# Fitting a nanobody to the helices of a HEPN domain protein

How can a binder cover oily side chains when charged ones sit right beside them? Burying nonpolar surface is favorable, but stripping water from a charge is costly. Our site, on a bacterial RiboL-PSP-HEPN domain-containing protein, mixes leucines and aromatic rings with lysines and aspartates, mostly on helices.

Target: MKKDYSERSDLEKIKSNWNKVNGLYERKEWSTVILRASTSVELSANLVIRNELQNNKNNDSDFVSHLLIWANGIRGKFDKLLIPIFKGSDFEKELKKLNTKAQNINQERNSIAHSGQFKEKSTAEKIIKESQLIIETLIKQYHKDFELKKILEK

Starting nanobody: QVQLVESGGGSVQPGGSLRLSCVVSGYTFGDLYIGWFRQVPGKGLEWVSGIFPEESDTYYADSVKGRFTISQDNAKNTVYLQMNSLKPEDTAMYYCAAADLRYNLKDLFQYWGKGTQVTVSS

Every structure and outcome here is a computed prediction, not a laboratory measurement. Residues are numbered sequentially along each chain, without an antibody numbering scheme. Substitutions are always in the binder, and each mutant is made from the best design so far and compared with it.

## 1. N104→S and K106→R

In the binder's CDR3 loop, N104 has no steady contact, while K106 hydrogen-bonds to the backbone of target K87. Per the model, binding moves neither up nor down, and neither substitution is kept. R106 makes the same bond, S104 grazes target P84 and K87, and binder L105 gains a backbone hydrogen bond with P84, apparently to little effect.

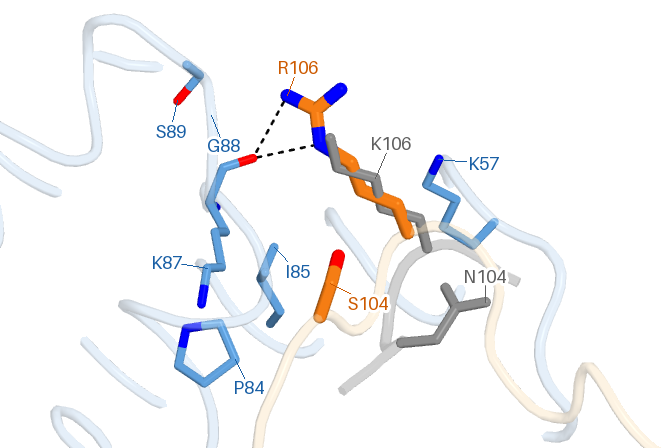
N104→S and K106→R near target K57, P84 and K87, with old side chains gray, new ones orange and target residues blue. Only one of the repeated predictions is pictured each time, with dashes for its possible hydrogen bonds; the description keeps to bonds found in a majority of the models.

## 2. L105→K

Binder L105 rests against target L81, P84 and I85. Lysine makes predicted binding far weaker, so leucine stays. The model cannot place this mutant reliably, but a charge probably suits such a nonpolar patch poorly.

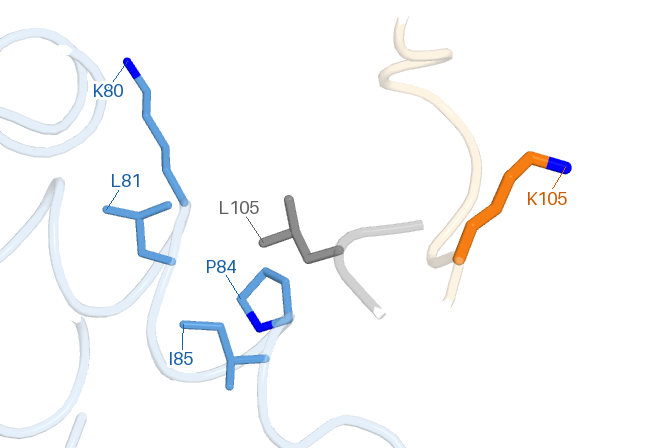
L105→K, laid onto the earlier design's pose, beside target K80, L81, P84 and I85.

## 3. F52→W and K106→W

F52, in CDR2, lies against target H66 and W70, and K106 bonds to the target's K87 backbone. In this mutant the predicted interaction is greatly weakened, and the pair is dropped. No dependable pose emerges. Either bulky indole might crowd the interface, but we cannot separate their effects.

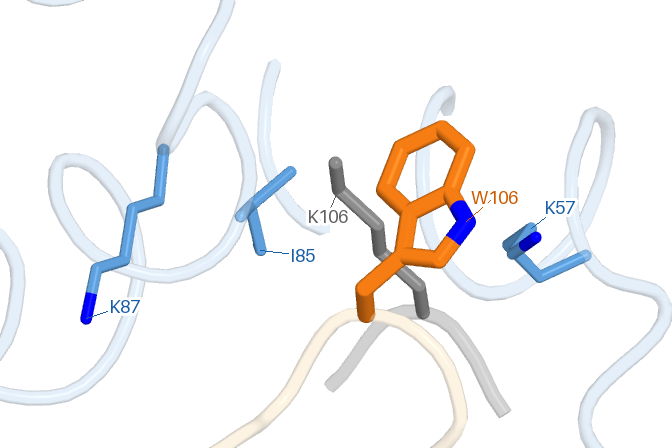
K106→W near target K57, I85 and K87.

## 4. K106→R

Here the lysine that bonds to target K87 changes alone. Versus the best design so far, the mutant is predicted to bind about equally well and is not kept. Arginine now leans on target K57, where extra packing may be offset by repulsion between positive charges.

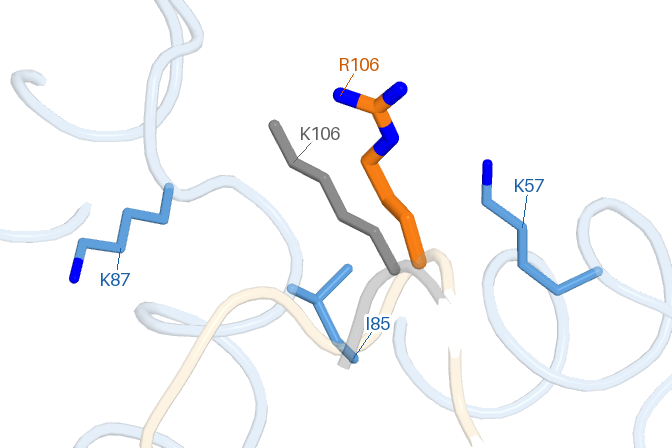
K106→R with target K57, I85 and K87.

## 5. D57→S and N104→S

Neither binder D57, in CDR2, nor N104 touches the target steadily. With both substitutions we see tighter predicted binding, and this becomes the best design so far. S57 still has no steady partner, while S104 and L105 make the same new contacts as in mutant 1. That mutant's unchanged result hints that losing the aspartate matters, but neither substitution is tested alone.

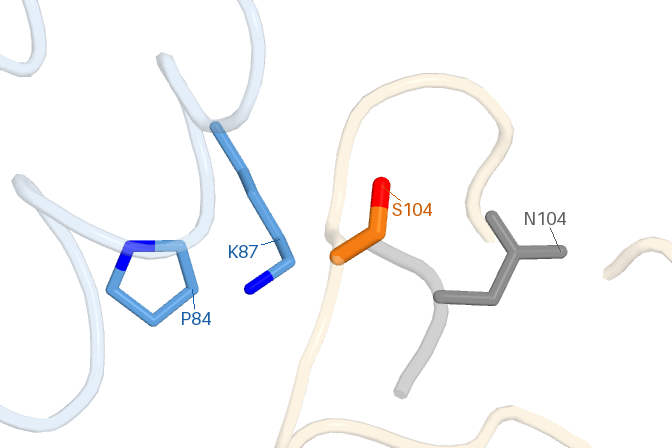
N104→S beside target P84 and K87.

## 6. L105→I and L108→Q

Binder L105 covers target L81, P84 and I85 and shares a backbone bond with P84, while L108 contacts target F63. The pair seems to hurt predicted binding badly and is discarded. The pose is uncertain. Isoleucine branches closer to the backbone and glutamine is polar, so either could spoil a nonpolar fit.

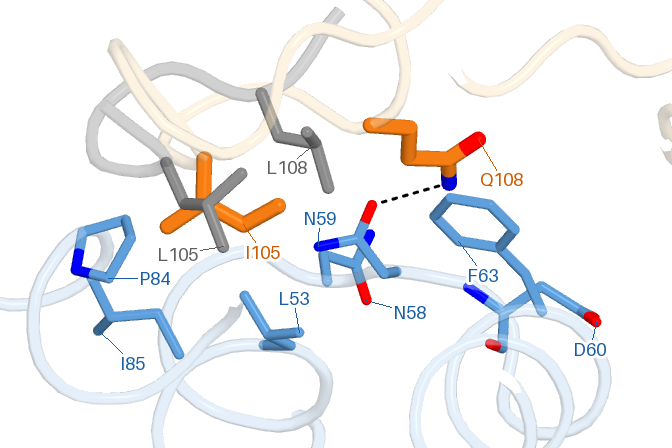
L105→I and L108→Q among target L53, N59, F63, P84 and I85.

## 7. F109→W

Binder F109 sits against target F63. Modelled binding stays level, so phenylalanine remains. Tryptophan keeps that contact and hydrogen-bonds to target N59, while binder W47 and D62 gain backbone bonds to target D60 and D62, respectively. New hydrogen bonds may gain little when they merely replace bonds to water.

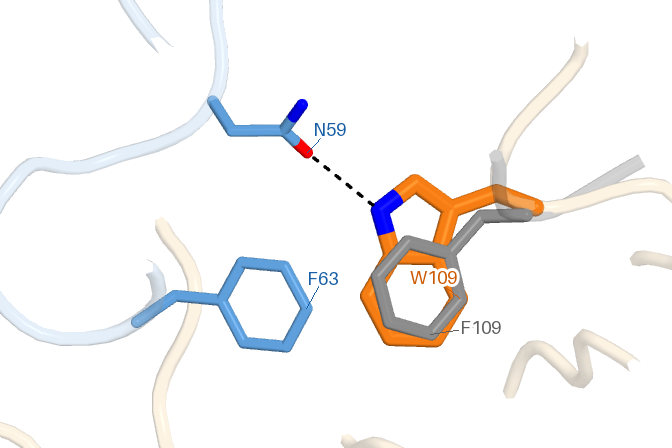
F109→W next to target N59 and F63.

## 8. Y59→Q

Y59, in CDR2, now contacts target H66 and I69. Glutamine makes predicted binding stronger and is carried forward. Q59 still touches H66, and binder S57 now bonds to that histidine through both side chain and backbone. The slimmer residue may let the serine approach. This apparently outweighs losing binder W47's contact with H66 and the backbone bonds from L105 to target P84 and from K106 to target K57.

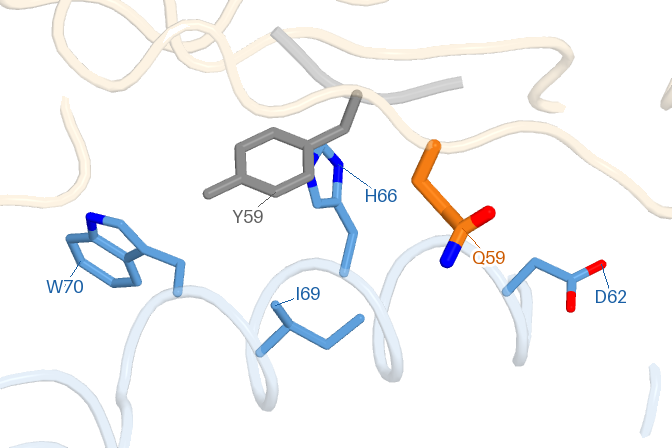
Y59→Q with target D62, H66, I69 and W70.

## 9. G50→V and F52→I

Binder G50 only brushes target H66, while F52 lies against H66 and W70. The predicted interaction is severely weakened, and both original residues stay. The model finds no convincing arrangement. Valine adds bulk where there may be no room, and isoleucine removes a flat ring; either could be responsible.

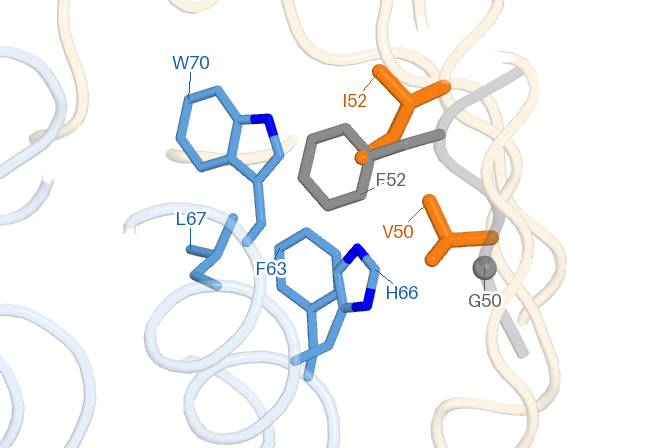
G50→V and F52→I near target F63, H66, L67 and W70.

## 10. S57→N and Q59→Y

Binder S57 hydrogen-bonds to target H66, and Q59 rests against it. This mutant is predicted to bind worse and is set aside. Tyrosine contacts target H66 and W70, and binder W47 regains H66, but N57 has no steady partner. As in mutant 8, the serine's bonds seem worth more than the tyrosine's packing, though two residues change here.

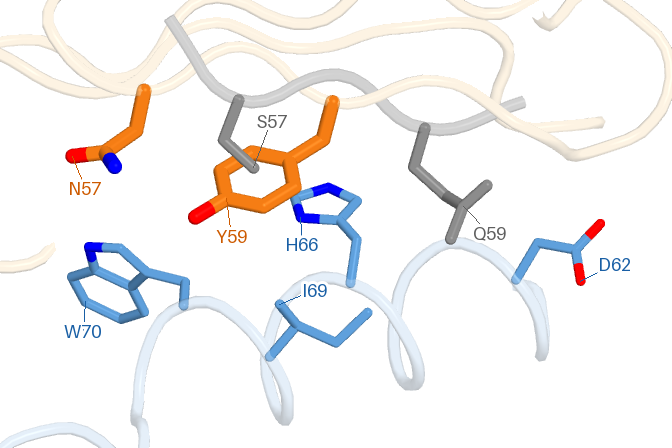
S57→N and Q59→Y around target D62, H66, I69 and W70.

## 11. A99→L and F109→W

In CDR3, A99 has no steady contact and F109 touches target F63. Introducing both substitutions gives tighter predicted binding, and both are carried forward. L99 reaches F63, while W109 packs there and bonds to target N59. Binder L105 and K106 recover their backbone bonds, although L108 loses most of its contact with F63. Since F109→W alone changed little in an earlier design, leucine filling space beside F63 is a plausible cause, but the two may cooperate.

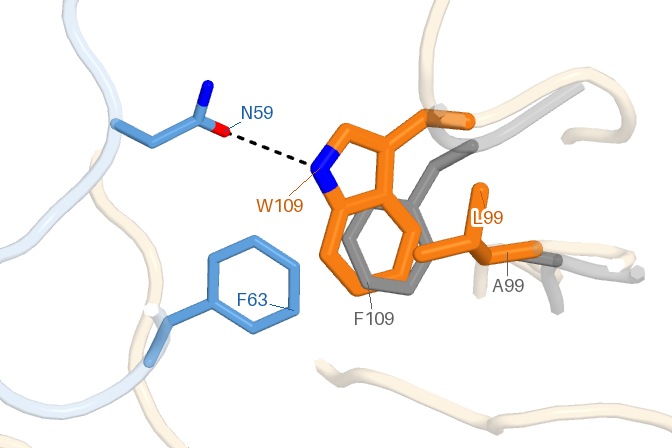
A99→L and F109→W beside target N59 and F63.

## 12. K106→R

Binder K106 now bonds through its backbone to target K57. The substitution seems not to matter for predicted binding, so lysine stays. Arginine retains that bond, lies against target K87 and bonds to its backbone. Tying down a long, flexible side chain may cost as much as these contacts return.

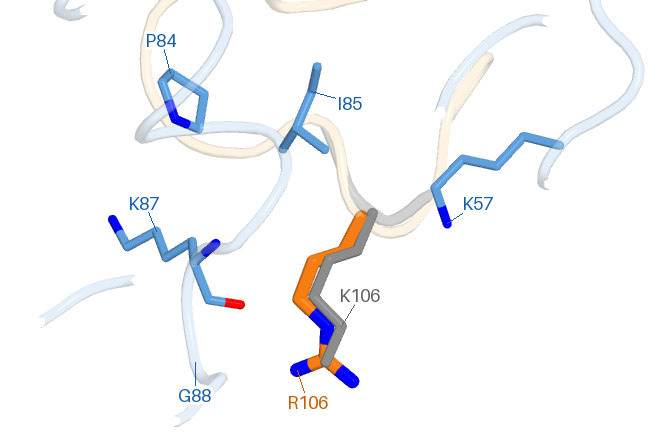
K106→R near target K57, P84, I85 and K87.

## 13. Y33→N and F52→I

Y33, in CDR1, contacts target F63 and H66 and hydrogen-bonds to the latter, while F52 meets H66 and W70. Per the model, binding falls steeply, and the pair is dropped. No trustworthy pose remains. Removing two rings probably leaves H66 poorly covered, though we cannot apportion the loss.

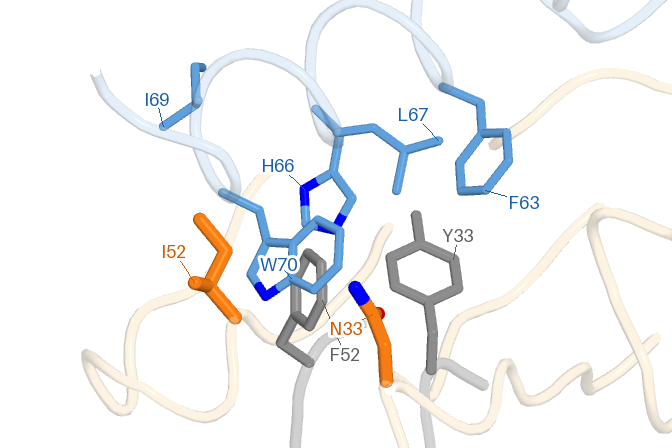
Y33→N and F52→I with target F63, H66, I69 and W70.

## 14. I51→F and L108→Y

Binder I51 skims target H66, and L108 only lightly touches target L53, N59 and F63. These substitutions make predicted binding much weaker and are not kept. F51 still makes little contact. Y108 packs against target K57 and N59 and bonds to N59, while binder W109 loses its own bond there. The tyrosine may compete with W109, or F51 may strain the binder's fold; the contacts alone do not explain so large a drop.

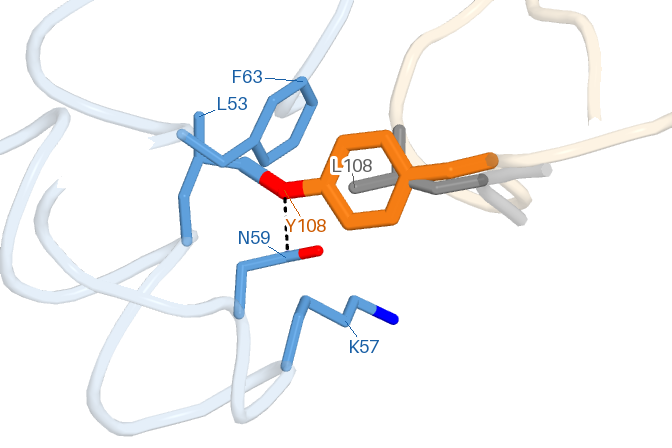
L108→Y among target L53, K57, N59 and F63.

## 15. Y103→W

Binder Y103 makes only glancing contact with target P84. The predicted interaction is preserved, and tyrosine stays. Tryptophan touches P84 just as lightly, which suggests a position at the edge of the interface.

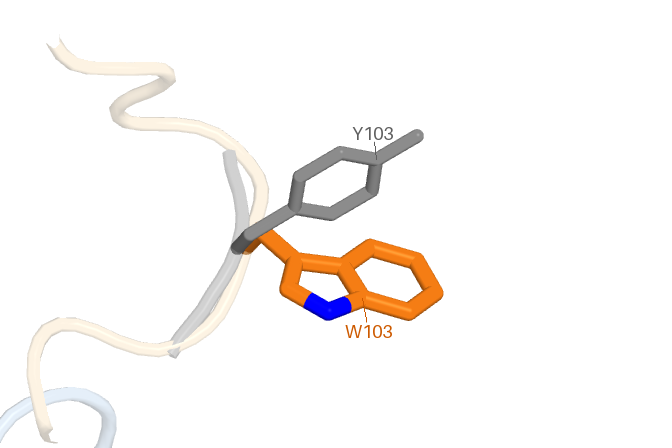
Y103→W, with no target residue close enough to be drawn.

## 16. G30→S and K106→R

G30, in CDR1, has no steady contact, and K106 has its backbone bond to target K57. The mutant is predicted to bind about equally well, so neither substitution is kept. S30 finds no partner. R106 keeps its bond, spreads over target I85, F86 and K87, and bonds to the K87 backbone, again without evident benefit.

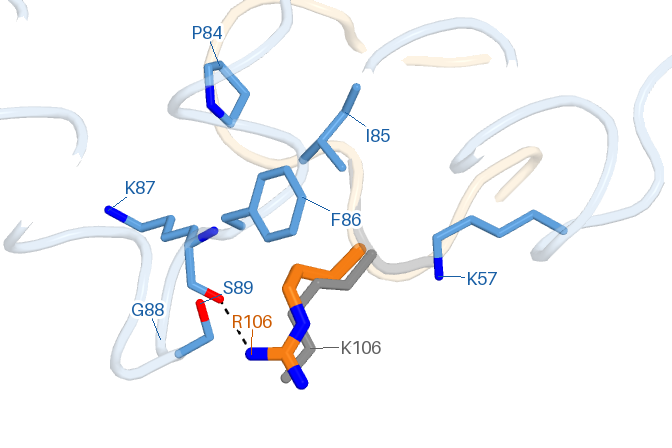
K106→R alongside target K57, I85, F86 and K87.

## 17. K106→E

This substitution reverses the charge of the residue whose backbone bonds to target K57. We see much looser predicted binding, and lysine stays. The backbone bond survives, binder W47 gains one to target D60, and binder Q59 loses contact with target D62. These changes do not explain the result, and an acid might have seemed well suited to the nearby target K57 and K87.

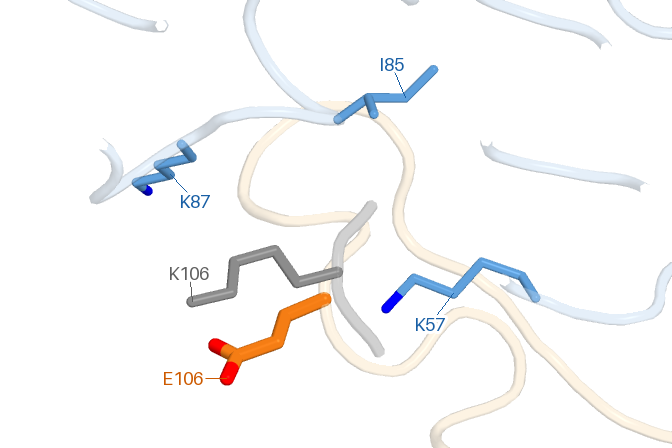
K106→E near target K57, I85 and K87.

## What this target wants from a binder

The best design overall is mutant 11, carrying D57→S, Y59→Q, A99→L, N104→S and F109→W. It is predicted to bind far better than the starting nanobody, with a confidently modelled interface.

Final nanobody: QVQLVESGGGSVQPGGSLRLSCVVSGYTFGDLYIGWFRQVPGKGLEWVSGIFPEESSTQYADSVKGRFTISQDNAKNTVYLQMNSLKPEDTAMYYCAALDLRYSLKDLWQYWGKGTQVTVSS

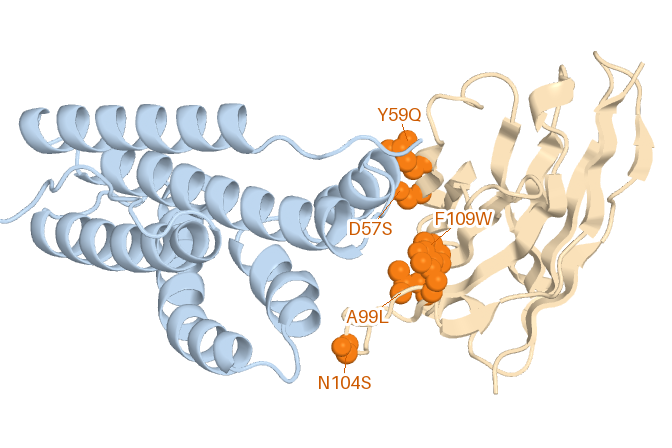
The final complex, with the target pale blue, the binder pale orange and side chains that differ from the start as orange spheres.

The predictions favor large nonpolar and aromatic side chains around target F63, supplied by binder Y33, W47, L99 and W109. At target H66 they favor rings at 33 and 52, together with a small hydrogen-bonding serine at 57 and glutamine rather than tyrosine at 59. Binder F52 and L101 cover target W70, and leucine at 105 suits the patch formed by target L81, P84 and I85.

Position 106 accepts lysine or arginine, and 103 accepts tyrosine or tryptophan. The clearest things to avoid are lysine at 105 and glutamate at 106. Replacing F52 or L108 also fares badly in every prediction, though always alongside another substitution. Throughout, added contacts alone are a poor guide to better predicted binding.